The target is a Dabb family protein from Sporichthya.

Target sequence: MSGFRHVVMFRWQPEATAEQREAAISALGRLKEEVADLGRLSVGLDAGLAEGNADVVVVGDFPNSEAYLAYQSDPRHTKVVTEYLRPIIAERVALQYEL

Starting minibinder sequence: SEELIRETKEKIAIAESGEEIDENELILMLNEMAQGVDLELLREVVTFGEKIDNSLKPPSKEDMEEIISLAKKVIAQLEQ

Predicted complex (target, then binder):
């Protein structure tokens, strides 16, 4: 099956507390389960092996770009981004590509 | 739904009158309505959302004008 992938990496703000970071990761974990009918999310934490790396990666695998667009506009996704991520991230980079 | 469209129109009117609105709430309403539009318009909405997410700043006045414009396009398509 061909597919479509969305990758986003981000770095925490220096002032983000451990509690805030853990809440964001937990919210992403819940989002992964809530949107499983649209695609498969994978969340990874940087292993700390190289200076200058991002802190977190989220990979979304979807059947096609239409499913990706549905995911990105899904209110459950948008709520996690606005409530848990945007307030505490300092840097973000993202891309999408066809598999 | 017709209720979501009605509520969104009310929020747009409040914003256009110059009163303060909750920007995140309007963005959520836009995204929810956009699930019912064609792929081309959905792509416009998602593309704008990625722009906002990449800025890491609160929406500017220009961003709010664009959110309102997109919401009107979405409503127009849903009401066809």
């Amino acid at each position: 099956m061909s597919g479509f992938r969305h990758v986003v990496m981000f770095r925490w703000q220096p002032e983000a507390t451990a509690e805030q970071r853990e809440a964001a990761i937990s919210a992403l974990g819940r989002l992964k389960e809530e949107v499983a009918d649209l695609g498969r999310l994978s969340v990874g934490l940087d292993a700390g092996l190289a200076e200058g790396n991002a802190d977190v990666v989220v990979v979304g695998d979807f059947p096609n770009s239409e499913a990706y667009l549905a995911y990105q506009s899904d209110p459950r996704h948008t709520k996690v981004v606005t409530e848990y991520l945007r307030p505490i991230i300092a840097e973000r980079v993202a891309l999408q590509y066809e598999l | 739904s017709e209720e979501l469209i009605r509520e969104t129109k009310e929020k747009i009117a409040i914003a256009e009158s110059g009163e303060e609105i909750d920007e995140n709430e309007l963005i959520l309403m836009l995204n929810e309505m956009a699930q019912g539009v064609d792929l081309e318009l959905l792509r416009e909405v998602v593309t704008f959302g990625e722009k906002i997410d990449n800025s890491l700043k609160p929406p500017s006045k220009e961003d709010m004008e664009e959110i309102i414009s997109l919401a009107k396009k979405v409503i127009a398509q849903l009401e066809q």

All structures and binding effects described here were predicted by computation, and none was measured in a lab.

Step 1 was Q35R, made on the starting design, which served as the parent sequence (the best design so far). Gln35, in the binder's second helix, only grazed the target's Ala70, Ser73, Asp74 and Pro75. Predicted binding came out weaker, and the swap was dropped. Arg35 formed a salt bridge with Asp74 and lay against Pro75, while the binder's Asn31 gained a hydrogen bond to target Thr78. Those gains don't explain the result, though an exposed salt bridge may repay little of the cost of immobilizing a long, well-solvated side chain.

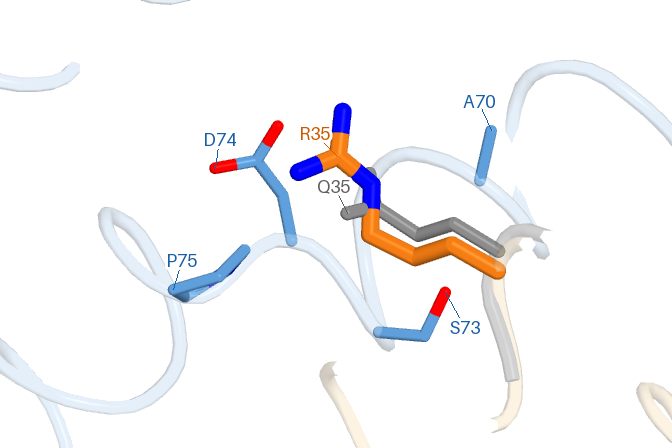
Close-up of Q35R with target Ala70, Ser73, Asp74 and Pro75, showing the old side chain in gray, the new one in orange and the target's residues in blue. Throughout, dashed lines are the polar contacts of just the one model drawn; a bond that most other predictions lack is treated as absent in the text.

Step 2 tried L56F in the loop after the binder's third helix, where Leu56 rested on the target's Ile89, Ala90, Glu91 and Arg92. The swap weakened predicted binding and was not kept. Phe56 touched the same residues, so the larger side chain found no new partner. Possibly a flat, rigid ring fits this mostly strand surface less well than a branched leucine.

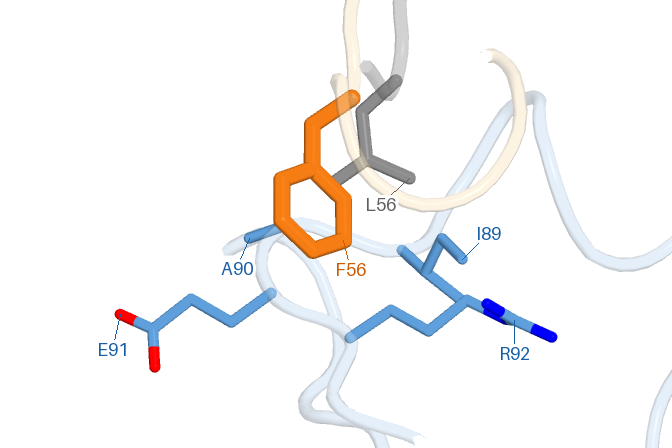
L56F beside the target's Ile89, Ala90, Glu91 and Arg92.

Step 3 was V45L, at a third-helix position with no consistent contact with the target. Predicted binding was weaker than for the parent sequence, which stayed in place. Leu45 made no lasting contact either, although the hydrogen bond from binder Asn31 to target Thr78 appeared again. The contacts leave this unexplained, but the extra bulk may have disturbed the binder's own packing.

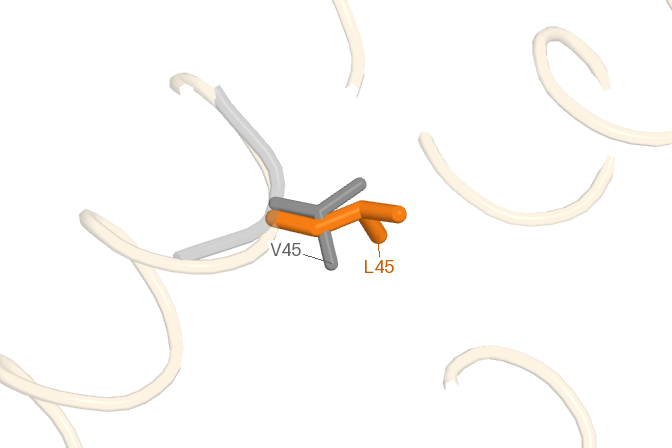
Close-up of V45L, with no target residue near enough to be drawn.

Step 4 combined Q35R and L56F, replacing the binder's glutamine near target Ser73 and Pro75 and its leucine on the stretch from Ile89 to Arg92. Together they gave weaker predicted binding, and the pair was discarded. Arg35 lay on Ser73 and Pro75 without the salt bridge, and Phe56 no longer reached Ile89. The binder's Glu50 gained a hydrogen bond to target Tyr68, but its Glu32 came off Pro75. Each swap had been unfavorable alone, and neither appeared to rescue the other.

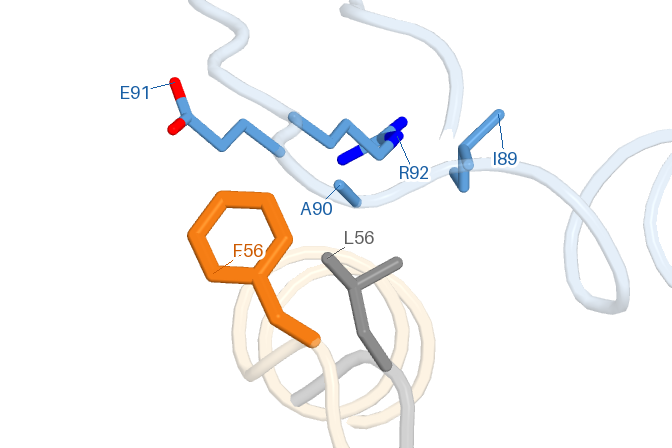
The L56F swap from step 4, with target Ile89, Ala90, Glu91 and Arg92.

In step 5, Q35D put a short acidic side chain in place of the glutamine that brushed the target's Ala70 and Ser73 to Pro75. The prediction was for weaker binding, so Gln35 stayed. Asp35 had no stable contact with the target, and binder Asn31 again bonded to Thr78. Aspartate was probably too short, and its charge may have been unwelcome near the target's Asp74. With arginine also faring poorly, a neutral polar residue seemed the better match here.

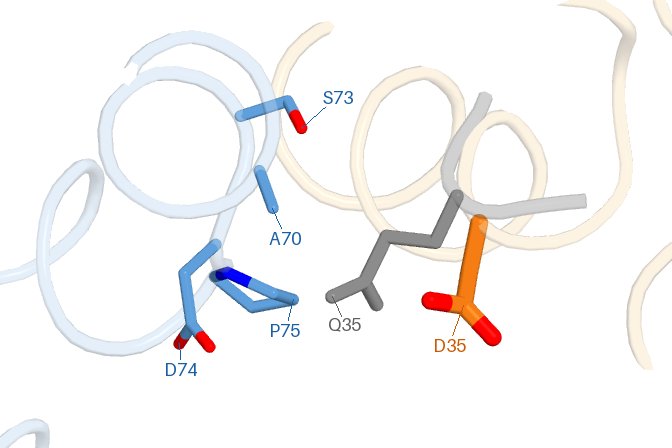
Q35D shown with Ala70, Ser73, Asp74 and Pro75 of the target.

Step 6 made the swap L28Q in the second helix, where Leu28 leaned on the target's helical Thr78 and Lys79. Predicted binding was essentially unchanged, and the parent sequence was retained. Gln28 traded that packing for a hydrogen bond to Thr78. The two interactions were plausibly of similar value, suggesting that this spot did not depend on a large hydrophobic side chain.

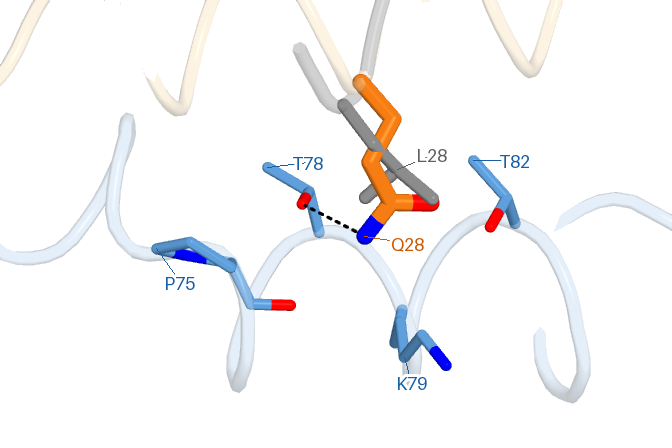
L28Q near the target's Pro75, Thr78, Lys79 and Thr82.

Step 7 was E50R. Glu50, in the binder's third helix, hydrogen-bonded to target Gln72 and formed a salt bridge with target Arg92, linking a helix and a strand of the target. Predicted binding became far weaker, and the swap was rejected. The binder could not be placed on the target with confidence, so there were no new contacts to read. Reversing the charge presumably turned an attraction to Arg92 into a repulsion.

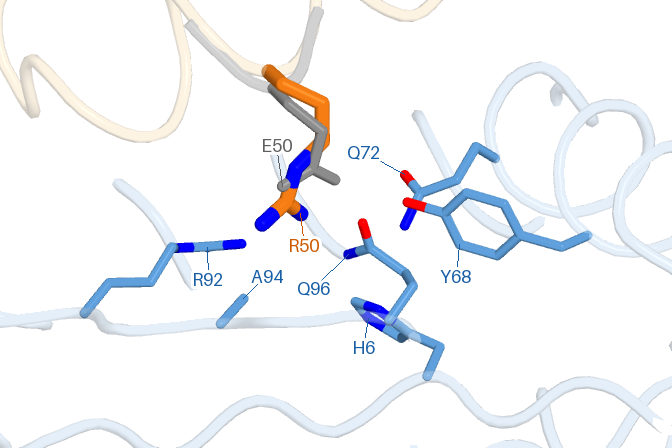
E50R among target residues His6, Tyr68, Gln72, Arg92, Ala94 and Gln96.

Step 8, E50P, replaced the same partner of Gln72 and Arg92 with proline. This too was set aside, with much weaker predicted binding. No reliable bound arrangement emerged. Proline cannot make either of glutamate's side-chain interactions, and because it lacks a backbone NH, it may also have distorted the third helix.

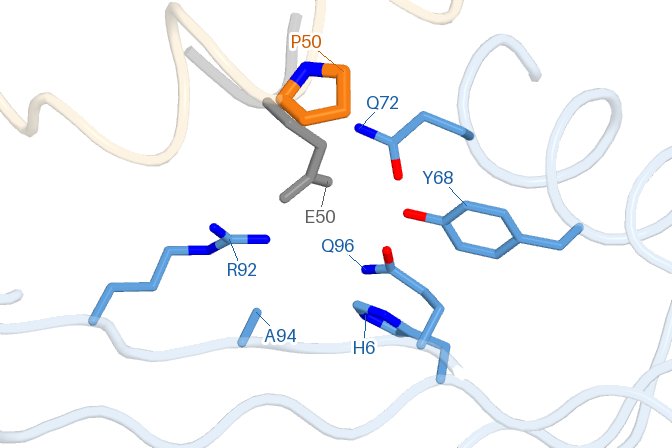
E50P with the target's His6, Tyr68, Gln72, Arg92, Ala94 and Gln96.

Step 9 paired V46F with L56R. The binder's Val46 sat against Tyr68, Leu69 and Gln72 on a target helix, and its Leu56 covered Ile89 through Arg92. Predicted binding was drastically weaker, so neither swap was carried forward. The modelled complex was too uncertain to interpret. Phenylalanine may have been too large for valine's space, and arginine would have brought positive charge close to Arg92, but neither swap was tried alone to separate these explanations.

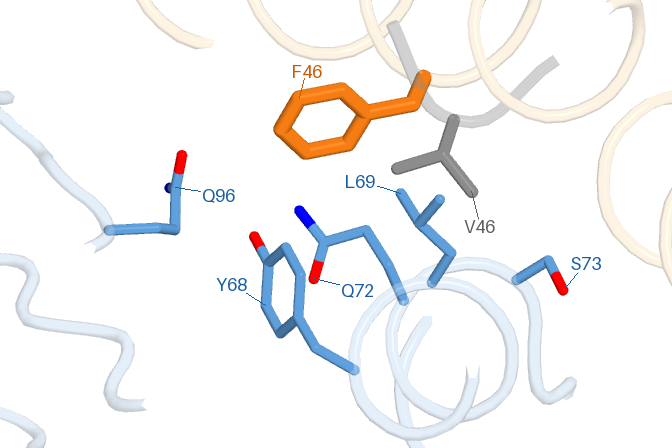
The V46F swap with target Tyr68, Leu69, Gln72, Ser73 and Gln96.

Step 10 tried E50Q, keeping the shape of the glutamate that held target Gln72 and Arg92 while removing its charge. Predicted binding was weaker, though less severely than with arginine or proline, and Glu50 remained. Gln50 hydrogen-bonded to Arg92, but the salt bridge and the bond to Gln72 were gone. The binder's Val46 also lost touch with Tyr68, while its Lys57 gained a backbone hydrogen bond with target Arg86. This close comparison suggested that the negative charge itself mattered, beyond size and polarity.

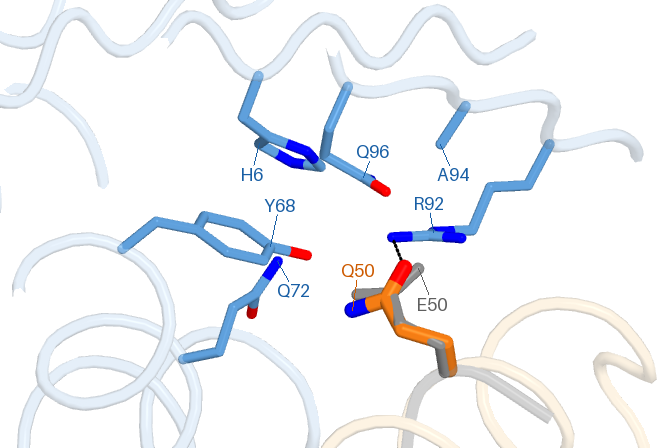
E50Q alongside His6, Tyr68, Gln72, Arg92, Ala94 and Gln96 of the target.

Step 11 introduced L39F and L56Y together. Leu39, in the binder's third helix, lay on target Glu66 and Leu69, and Leu56 lay along Ile89 to Arg92. The pair had weaker predicted binding and was not adopted. Phe39 kept the same neighbors, while Tyr56 hydrogen-bonded to the backbone of Arg92 but lost Ile89. The earlier L56F result made the ring at position 56 a reasonable suspect, although the blame could not be assigned to either swap.

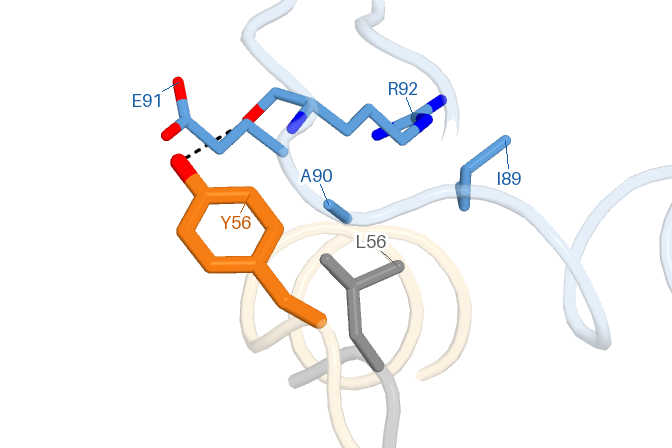
L56Y next to target Ile89, Ala90, Glu91 and Arg92.

Step 12 combined N31M and E50W. Asn31, in the binder's second helix, touched target Ser73, and Glu50 supplied the links to Gln72 and Arg92. Far weaker binding was predicted, and the parent sequence stood. There was no trustworthy docked structure to inspect. Given the other results at position 50, exchanging the acid for a bulky tryptophan could have been enough to cause this, and the effect of Met31 remained unknown.

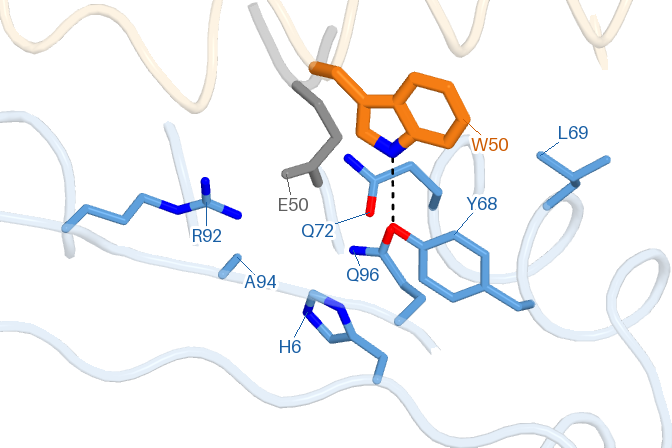
The E50W swap with the target's His6, Tyr68, Leu69, Gln72, Arg92, Ala94 and Gln96.

Step 13 was E50Y alone, again replacing the binder's contact with Gln72 and Arg92. It left predicted binding much weaker and was dropped. Once more the binder had no well-defined position on the target. Tyrosine can hydrogen-bond, but it is neutral and much larger than glutamate, so it probably satisfied neither the charge nor the shape of this site.

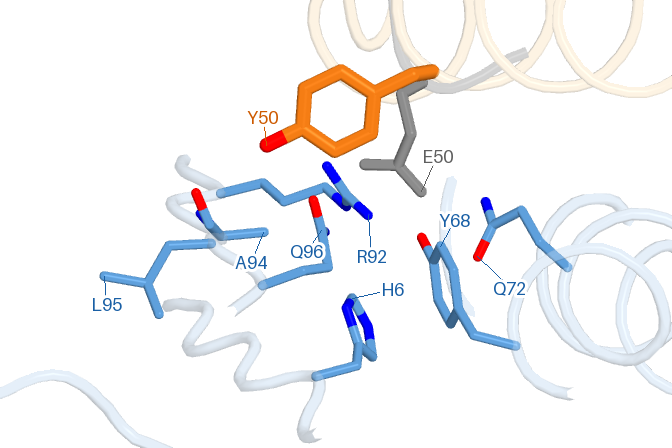
E50Y with target His6, Tyr68, Gln72, Arg92, Ala94, Leu95 and Gln96.

Step 14 made the swaps N31G and D53E. Asn31 rested on target Ser73, while Asp53, in the binder's third helix, formed a salt bridge with target Arg86 and lay against Arg92. Predicted binding was stronger, and this design became the parent sequence.

Gly31 hardly touched Ser73. Glu53 now made its salt bridge with Arg92, hydrogen-bonded to Gln72, packed against Val81 and Arg92, and met Arg86 through a backbone hydrogen bond. Elsewhere, the binder's Leu28 reached Pro75, Glu50 bonded to Tyr68, and Ile52 gained a backbone hydrogen bond with Arg86, while Leu56 lost contact with Arg92. Glutamate's extra methylene may have let the acid reach better partners, and trimming position 31 may have let the second helix settle differently. Because the swaps came together, neither could be credited alone.

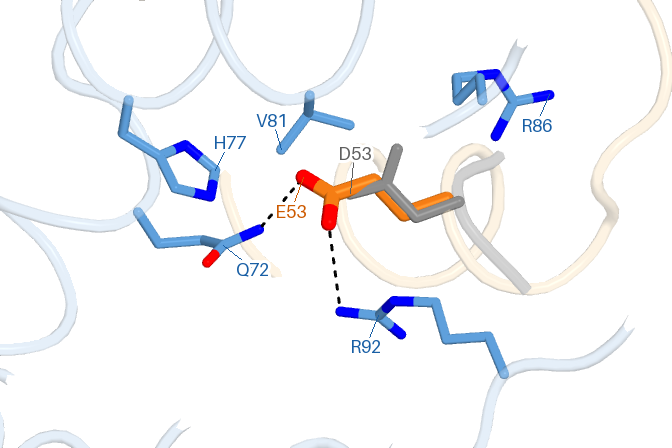
The D53E swap with the target's Gln72, His77, Val81, Arg86 and Arg92.

Step 15 added L39Y to this new parent sequence, at the binder leucine that lay on target Glu66 and Leu69. The swap strengthened predicted binding and was carried forward. Tyr39 preserved both contacts and added a hydrogen bond to target Ser65. The ring likely took over leucine's packing role while the hydroxyl reached a polar neighbor. Phenylalanine had made no such bond in step 11, though that design differed at other positions too.

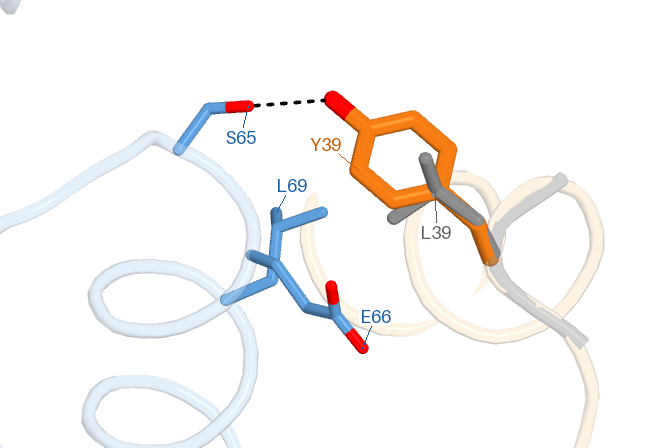
L39Y with Ser65, Glu66 and Leu69 of the target.

Step 16 was L28V, at a binder position that by then touched target Pro75, Thr78 and Lys79. Stronger binding was predicted, and the swap was kept. Val28 touched the same residues, so the contacts alone did not explain the gain. A shorter, less flexible side chain may have fitted more neatly against the target helix, consistent with the earlier hint from glutamine that leucine was not essential.

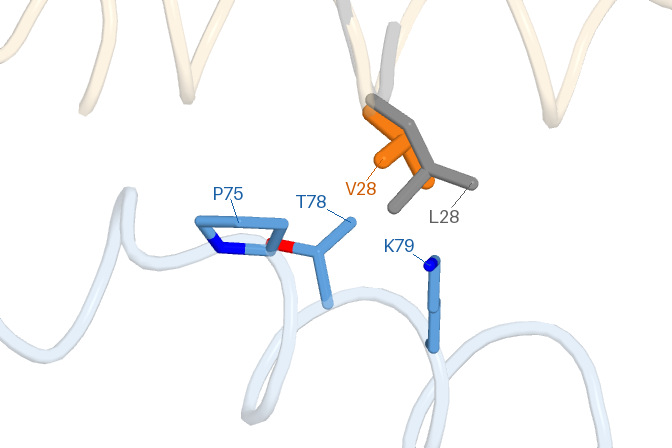
L28V against the target's Pro75, Thr78 and Lys79.

The best design overall carried L28V, N31G, L39Y and D53E. Its predicted binding was far stronger than that of the starting design, and its interface was modelled with confidence.

Final minibinder sequence: SEELIRETKEKIAIAESGEEIDENELIVMLGEMAQGVDYELLREVVTFGEKIENSLKPPSKEDMEEIISLAKKVIAQLEQ

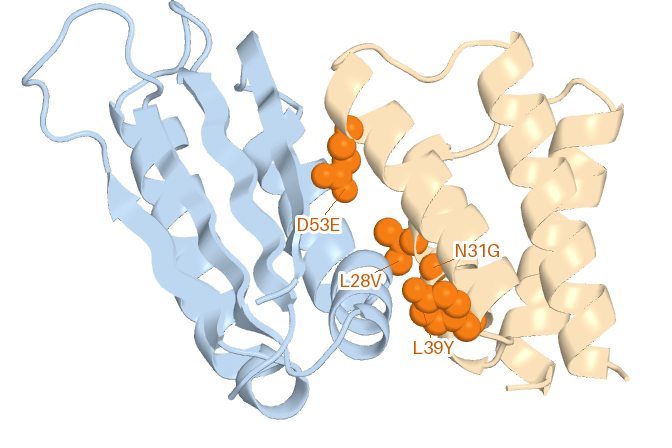
The whole final complex, with the target in pale blue, the binder in pale orange and the side chains that differ from the start as orange spheres.

Above all, the predictions favored acidic binder residues facing the target's Arg92. Glutamate at position 50 paired with that arginine and hydrogen-bonded to Gln72, and every replacement weakened predicted binding. Glutamate at 53, which arrived with glycine at 31, also paired with Arg92 and packed against Val81. In the final model, the binder's Asn54 added a hydrogen bond to Arg92, and its Ile52, Glu53 and Lys57 held Arg86 through backbone hydrogen bonds.

Along the target's helices, the predictions favored tyrosine at binder position 39 to reach Ser65, a compact valine at 28 against Pro75, Thr78 and Lys79, and a neutral glutamine at 35, which ended up bonded to Ser73 and the backbone of Ala70. The binder's Leu42 and Val46 supplied hydrophobic packing around target Leu69, and leucine remained the preferred cover at 56 for Ile89 to Glu91. The changes to avoid, by these predictions, were losing the acid at 50, placing either charge at 35, putting an aromatic ring at 56, enlarging Val45 to leucine, and combining V46F with L56R.